Biochemist: What is the target, and where does the binder sit?

Structural biologist: The target is the chaperone NapD. A nanobody is modelled against a helix, the neighboring strand, and nearby loops and helical surface. Every structure and outcome here comes from computation, not measurement.

Biochemist: Here is NapD: MNMYSLVVRALPDKMALVRQQLLTVPGLELHQEHEGRLIVTVEDVPGYRTSEALTAIQSFDGIISTTLAYEYCDDEQ

The starting nanobody, numbered sequentially rather than by an antibody scheme, is: QVQLVESGGGSVQAGGSLRLSCAASGSTLSDFVMGWYRQAPGKQRELVAAIADNGVTNYADFVKGRFTISRDNAKNTVYLQMNSLKPEDTAVYYCKAAGYPSPGSLKEYAYWGQGTQVTVSS

Backbone model:
């Protein structure tokens, strides 16, 4: 299982739009919004990998940047 | 408050097509992100497709190119066009409406339909 903590910076006038687009991403949780930054986590879920989530977020309208803040990998066998 | 009713499920042969509909009542779909999820017996519910109010879509990798989500806010309805169906697509398909309960909320609020069965035979 993979989990990433991300800092998503958004244009101030598109913050509501960015928040809506984030709701299309399964396995994403919004933890904080502060001064144009959103702190989110994404994790693997059935049928949707974190790599797909990262690609989708980078394509959203109103995103300035997406920065990886933390990575967690739990290798279960 | 918001009630979601799916329709359009049924049985088809592999390679066939189905169009699912999800009608909402009790509120308008504007401000909601709409989605289709599916659950096969013994498996966890998984995303099929989602669509934001502005028309931005997100598809699970396993269905990209075969399924199309769309919304008609005037009819308060979301659709899933399912083409090139495979036996692996056999599942109960659920409609979801997601939003935030208040402007400052960090947690999503969701409504779910009761589901519609899709069965694809080889």
């Amino acid at each position: 299982m993979n989990m990433y903590s991300l800092v998503v910076r958004a244009l101030p006038d598109k913050m509501a739009l960015v928040r809506q687009q984030l709701l299309t991403v399964p396995g994403l949780e919004l933890h904080q919004e502060h001064e144009g930054r959103l702190i989110v986590t994404v994790e693997d879920v059935p049928g949707y990998r974190t790599s797909e989530a990262l690609t989708a977020i980078q394509s959203f309208d109103g995103i300035i940047s997406t920065t990886l803040a933390y990575e967690y990998c739990d290798d279960e066998q | 408050q918001v009630q979601l009713v799916e329709s359009g499920g049924g049985s088809v042969q592999a390679g066939g097509s189905l169009r699912l509909s999800c009608a909402a009542s009790g509120s308008t779909l504007s401000d909601f992100v709409m989605g289709w999820y599916r659950q096969a017996p013994g498996k966890q519910r998984e995303l099929v497709a989602a669509i934001a109010d502005n028309g931005v879509t997100n598809y699970a990798d396993f269905v990209k190119g075969r399924f199309t989500i769309s919304r008609d806010n005037a009819k308060n309805t979301v659709y899933l066009q399912m083409n090139s169906l495979k036996p692996e697509d056999t599942a109960v398909y659920y409609c979801k409406a997601a939003g935030y309960p208040s402007p400052g909320s960090l947690k999503e609020y969701a409504y779910w339909g009761q589901g519609t069965q899709v069965t694809v035979s080889s």

Its CDR3 residue Leu106 rests against NapD's Leu30, His31 and Gln32. What does Leu106Tyr do?

Structural biologist: Predicted affinity falls sharply. Tyrosine keeps the other contacts but loses NapD's Leu30, suggesting that the large ring fits this strand poorly.

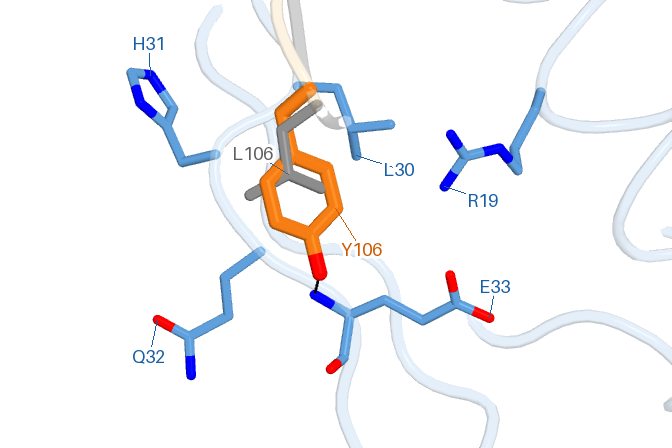
Leu106Tyr near NapD's Leu30, His31 and Gln32, with the old side chain gray, the new orange and target residues blue. Each close-up shows one of several predicted models, with close polar atoms joined by dashes; some don't hold up in repeat predictions, and the text doesn't count them.

Biochemist: In CDR2, Asn58 touches NapD's Thr24 and Tyr48, hydrogen-bonding to Tyr48 and the Thr24 backbone. And Asn58Ser?

Structural biologist: It is computed to be very unfavorable, and no reliable pose emerges. Serine may be too short to span those residues.

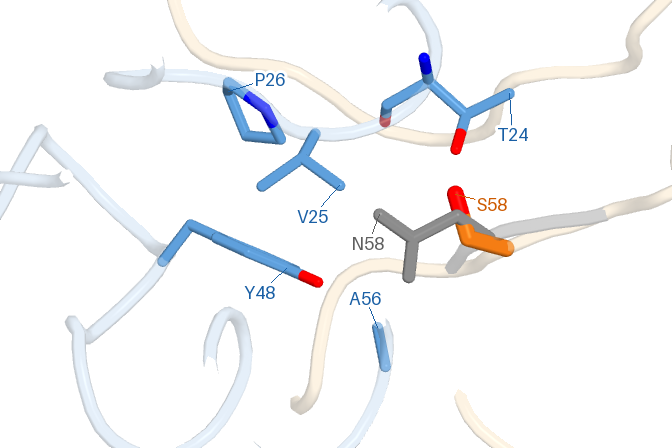
Asn58Ser overlaid on the earlier pose, near NapD's Thr24 and Tyr48.

Biochemist: Tyr100Arg/Leu106Met changes that leucine along with CDR3's Tyr100, which covers NapD's Arg19, Leu23 and Leu30. What happens?

Structural biologist: Predicted affinity decreases greatly, and the binder's placement becomes uncertain. Arginine could be repelled by the target's Arg19, though either mutation may be responsible.

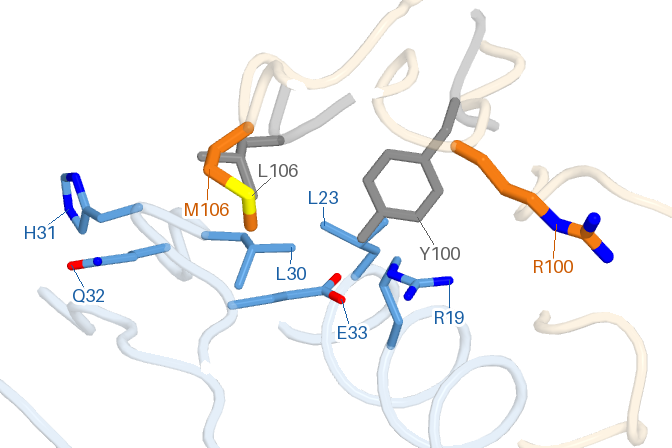
Tyr100Arg/Leu106Met near NapD's Arg19, Leu23 and Leu30.

Biochemist: CDR2's Ala52 grazes NapD's Gln20 and Thr24. How about Ala52Leu?

Structural biologist: That is expected to hurt badly. There is no dependable pose to inspect, but leucine probably crowds the helix.

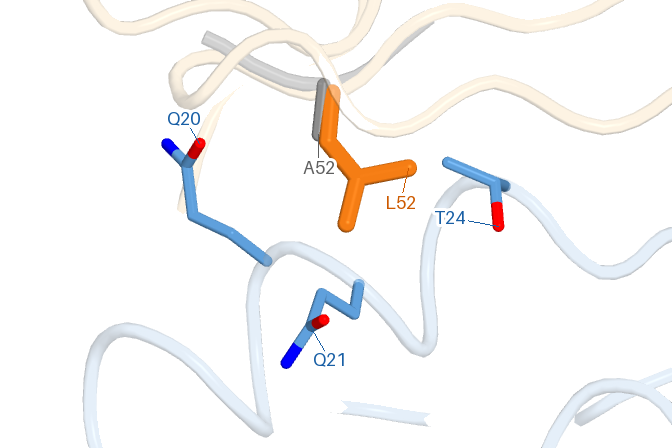
Ala52Leu overlaid on the earlier pose, near NapD's Gln20, Gln21 and Thr24.

Biochemist: CDR1's Val33 sits against NapD's Gln20, Leu23 and Thr24. What about Val33Ala?

Structural biologist: Predicted affinity rises, making this the working design. Alanine retains only Leu23, but the binder's Ala52 now touches NapD's Gln21, while its Asn54 and Ser30 backbone hydrogen-bond to Gln21 and Gln20, respectively. Less bulk may let both loops settle against the helix.

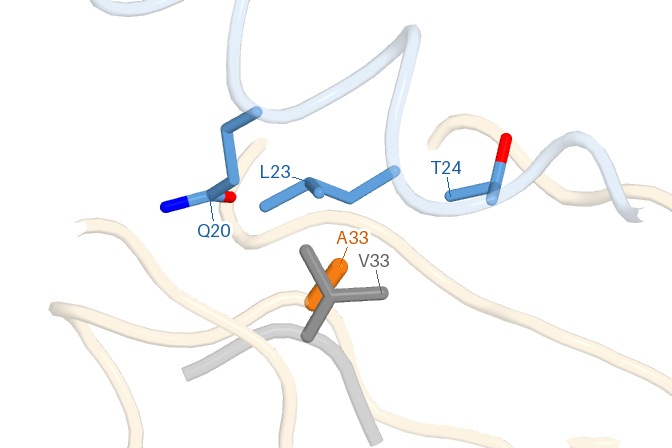
Val33Ala near NapD's Gln20, Leu23 and Thr24.

Biochemist: CDR2's Val56 contacts NapD's Gln21 and Phe60, while the binder's Leu106 still lies along the strand. And Val56Phe/Leu106Val?

Structural biologist: The pair is computed to be favorable and is carried forward. Phenylalanine additionally reaches NapD's Ala56 and Ser59, and valine preserves the strand contacts, although some contacts elsewhere lapse. The ring's wider coverage is a plausible cause, but it isn't isolated.

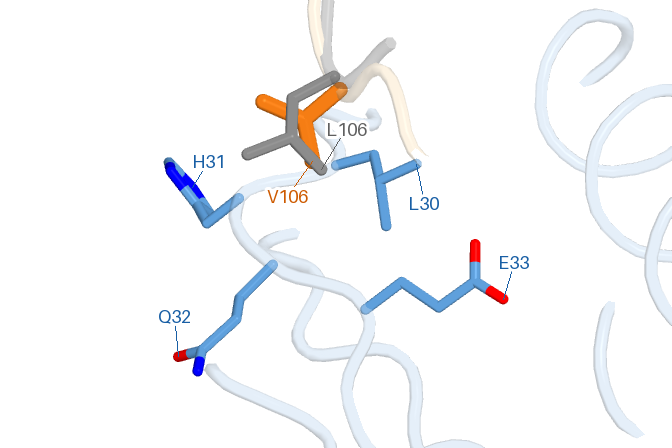
Leu106Val near NapD's Leu30, His31 and Gln32.

Biochemist: The binder's Asp53 backbone bonds to NapD's Gln20, and its Asn58 to Thr24 and Tyr48. How does Asp53Ala/Asn58Ile fare?

Structural biologist: Predicted affinity is about level, so the working design stays. Alanine keeps the backbone bond. Isoleucine gives up hydrogen bonding but lies against NapD's Thr24, Pro26 and Tyr48, so nonpolar contact may compensate.

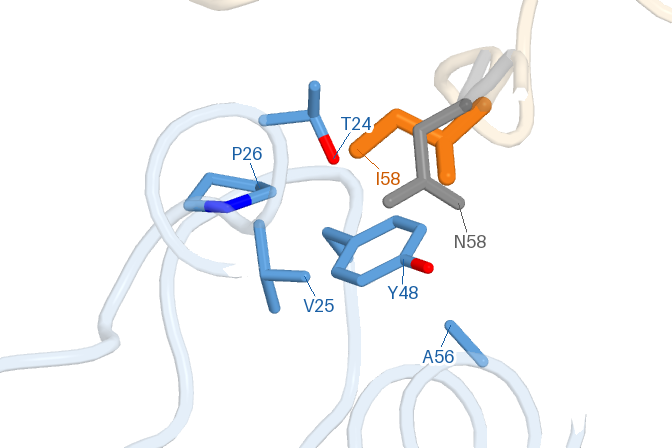
Asn58Ile near NapD's Thr24, Pro26 and Tyr48.

Biochemist: CDR3's Gly104 brushes NapD's Arg19 and Glu33. What does Gly104Leu do?

Structural biologist: Little changes in predicted affinity, and it isn't kept. The binder's Ser102 and Pro103 gain backbone bonds to Arg19, but leucine hardly reaches the target, which probably limits its effect.

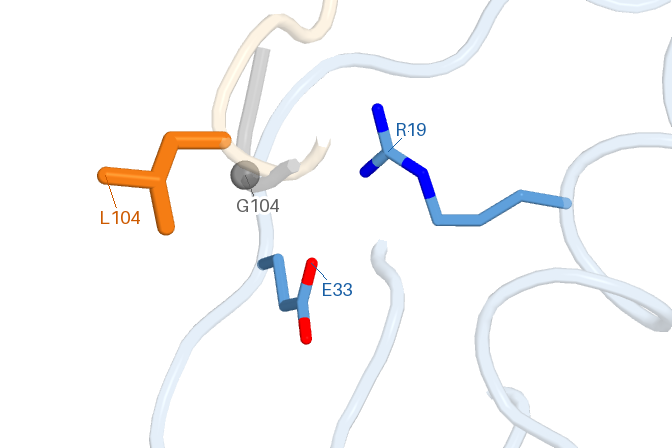
Gly104Leu near NapD's Arg19 and Glu33.

Biochemist: And Asn58Asp, at the binder position bridging NapD's Thr24 and Tyr48?

Structural biologist: Predicted affinity falls steeply, with no trustworthy pose. Aspartate has a similar shape, but likely buries a charge while losing the amide's hydrogen-bond donor.

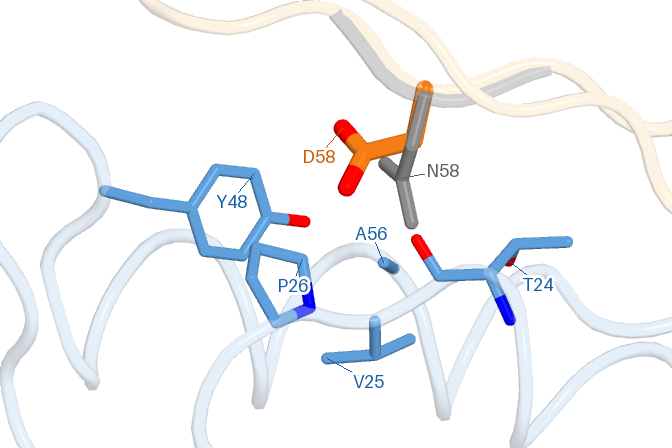
Asn58Asp overlaid on the earlier pose, near NapD's Thr24 and Tyr48.

Biochemist: The binder's Phe56 covers NapD's Gln21, Ala56, Ser59 and Phe60, and CDR3's Glu108 touches NapD's Leu23. What about Phe56Val/Glu108Leu?

Structural biologist: This variant is computed to be strongly unfavorable. Leucine still meets Leu23, though the binder's Ala98 no longer does, and valine misses the target's Ala56 and Ser59. Losing the ring may matter, but both mutations could contribute.

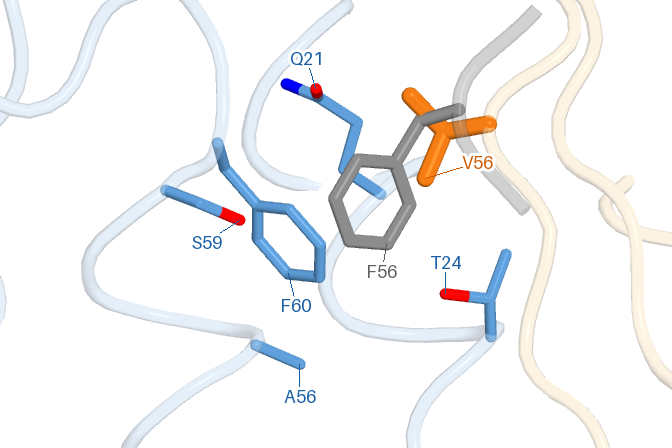
Phe56Val near NapD's Gln21, Ala56, Ser59 and Phe60.

Biochemist: In CDR3, Gly99 skims NapD's Leu23, and Tyr100 lies across NapD's Arg19, Leu23 and Leu30. And Gly99Arg/Tyr100Trp?

Structural biologist: Predicted affinity increases, and both join the working design. Tryptophan keeps those contacts, adds NapD's Leu22 and hydrogen-bonds to the Arg19 backbone. Arginine stays peripheral, and hydrogen bonds elsewhere rearrange. The larger ring plausibly fills this leucine-rich patch better, though its share is unresolved.

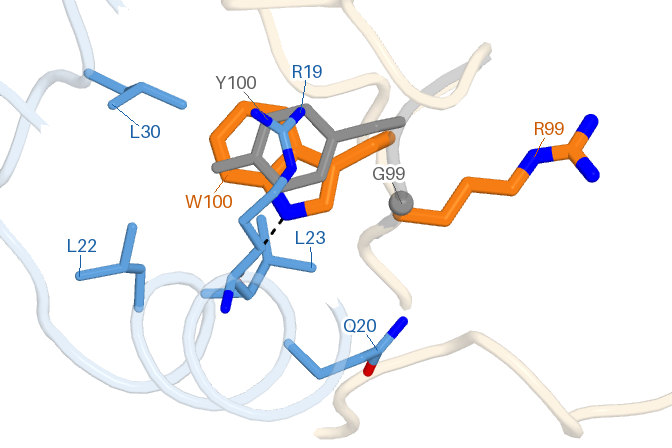
Gly99Arg/Tyr100Trp near NapD's Arg19, Leu22, Leu23 and Leu30.

Biochemist: CDR1's Asp31 bonds through its backbone to NapD's Gln20, and CDR3's Gly104 just reaches NapD's Arg19. What follows from Asp31His/Gly104Tyr?

Structural biologist: It is computed to be roughly neutral and isn't adopted. Histidine retains the backbone bond and tyrosine makes scant contact, so neither side chain seems important.

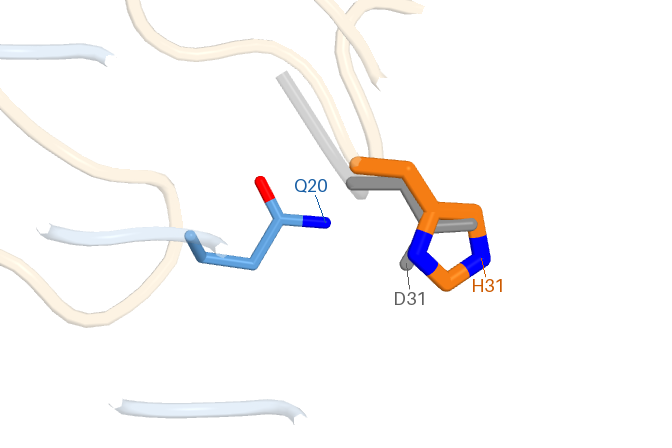
Asp31His near NapD's Gln20.

Biochemist: The binder's Ala33 touches NapD's Leu23, and its Phe56 spans the patch around NapD's Phe60. How about Ala33Val/Phe56Val?

Structural biologist: Predicted affinity decreases steeply. Val33 regains the target's Gln20 and Thr24, but Val56 touches only Gln21, which the binder's Ala52 and Asn54 lose. That fits the idea that bulk suits position 56 better than 33.

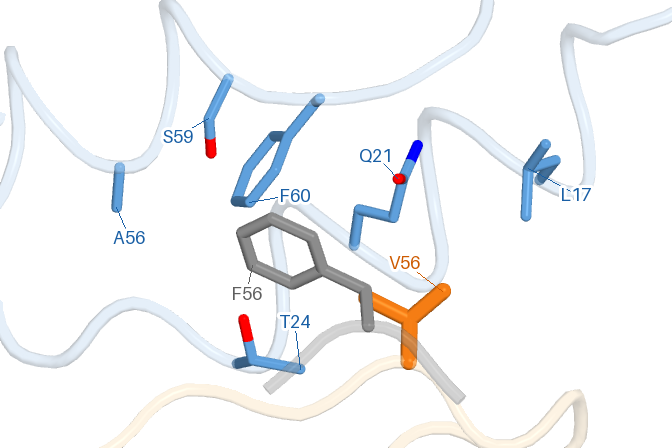
Phe56Val near NapD's Leu17, Gln21 and Phe60.

Biochemist: CDR1's Phe32 lightly contacts NapD's Gln20, while CDR3's Trp100 covers the leucine patch. And Phe32His/Trp100Asp?

Structural biologist: The pair is expected to hurt. Histidine remains marginal. Aspartate forms a salt bridge with NapD's Arg19 but loses Leu22, Leu23, Leu30 and the backbone bond. Charge pairing apparently cannot replace those contacts.

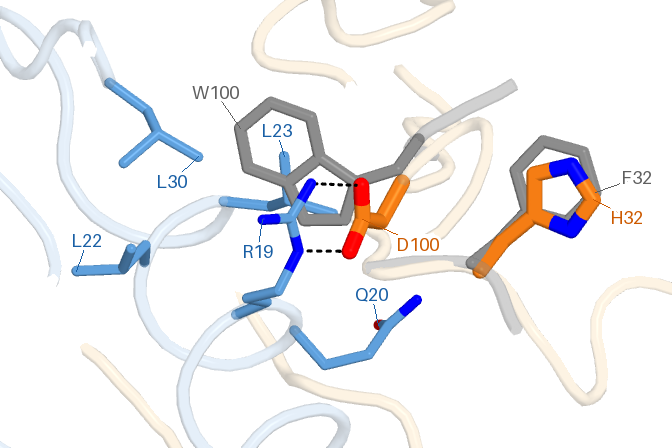
Phe32His/Trp100Asp near NapD's Arg19, Gln20 and Leu23.

Biochemist: The binder's Ala52 now rests on NapD's Gln21, and its Asn58 bonds to Tyr48 and the Thr24 backbone. What does Ala52Leu/Asn58Ile do?

Structural biologist: Predicted affinity falls a long way, leaving the pose unresolved. Leucine is the likelier cause, since it is computed to be very unfavorable alone, whereas isoleucine is tolerated alongside Asp53Ala.

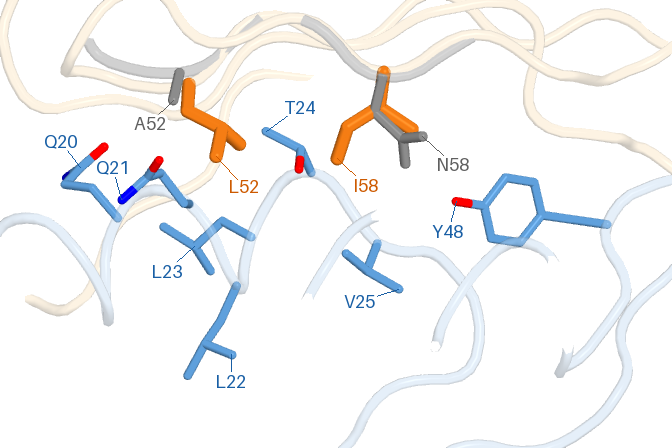
Ala52Leu/Asn58Ile overlaid on the earlier pose, near NapD's Gln21, Thr24 and Tyr48.

Biochemist: In CDR3, Ser102 grazes NapD's Arg19, to which the Pro103 backbone bonds. And Ser102Gly/Pro103Ala?

Structural biologist: That is computed to be unfavorable. The bond disappears, both new residues only brush the target, and framework contacts with NapD's Pro46 and Tyr48 are lost. A more flexible loop may hold the pose less well.

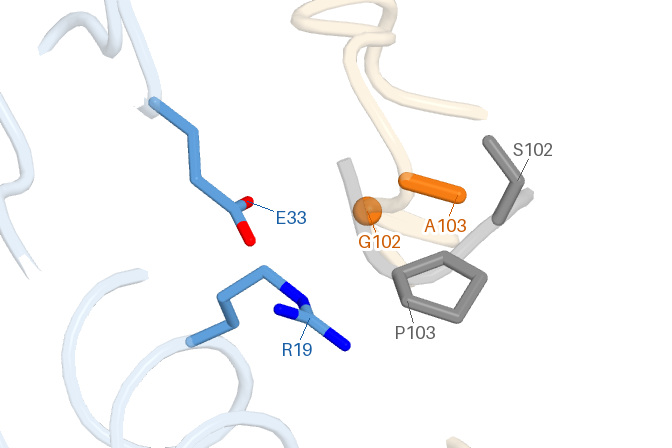
Ser102Gly/Pro103Ala near NapD's Arg19 and Glu33, with the old binder overlaid on the new pose.

Biochemist: What about Phe56Tyr/Ser105Val? The binder's Phe56 meets NapD's Gln21, Ala56, Ser59 and Phe60, and its Ser105 backbone bonds to NapD's Arg19.

Structural biologist: It is expected to hurt greatly. Tyrosine hydrogen-bonds to the target's Ser59 but loses Ala56. Valine drops the Arg19 bond and scarcely reaches NapD's Leu30. The hydroxyl may displace the ring, valine may distort CDR3, or both.

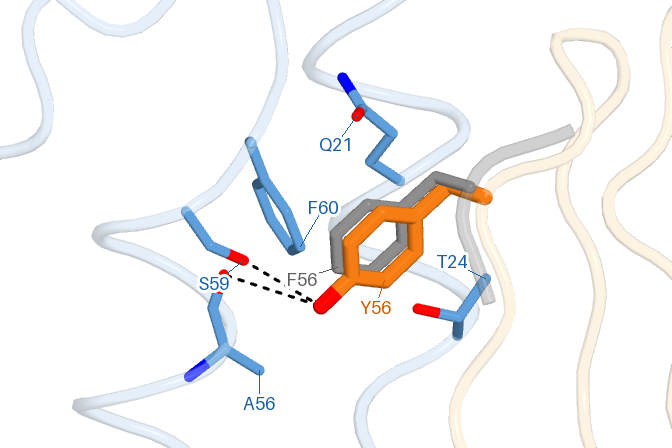
Phe56Tyr near NapD's Gln21, Ala56, Ser59 and Phe60.

Biochemist: Which design comes out best overall?

Structural biologist: The one carrying Val33Ala/Val56Phe/Gly99Arg/Tyr100Trp/Leu106Val. Its interface is confidently modelled, and its predicted affinity is far above the starting nanobody's.

Its sequence is: QVQLVESGGGSVQAGGSLRLSCAASGSTLSDFAMGWYRQAPGKQRELVAAIADNGFTNYADFVKGRFTISRDNAKNTVYLQMNSLKPEDTAVYYCKAARWPSPGSVKEYAYWGQGTQVTVSS

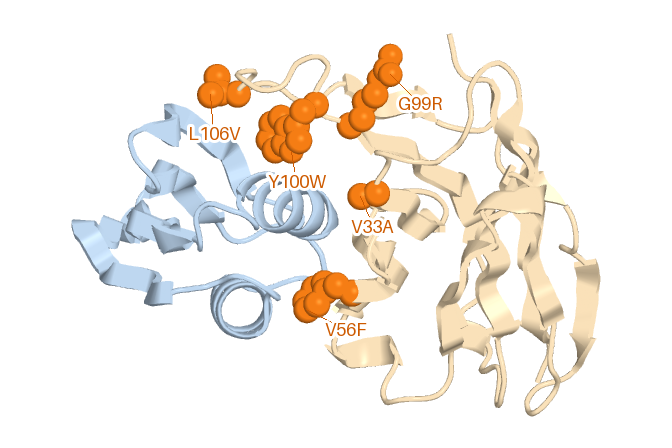
The final complex, with NapD pale blue, the binder pale orange and the mutated side chains as orange spheres.

Biochemist: So what does NapD want from a binder?

Structural biologist: The predictions favor large aromatic side chains flanking NapD's helix: tryptophan at binder position 100, against the target's Leu22, Leu23 and Leu30, and phenylalanine at 56, against its Gln21 and Phe60, although neither mutation appears alone. Between them, they favor small alanines at 33 and 52. Binder position 58 suits asparagine, or perhaps isoleucine, against NapD's Thr24 and Tyr48, and 106 suits valine or leucine along the strand. They also favor keeping CDR3's Pro103 and Ser105, whose backbones engage NapD's Arg19, while 31 and 104 appear permissive.

They argue against bulk at 33 or 52, serine or aspartate at 58, and tyrosine at 106. Less certainly, because the evidence comes from paired mutations, they disfavor charge at 100, valine or tyrosine at 56, and a loosened CDR3.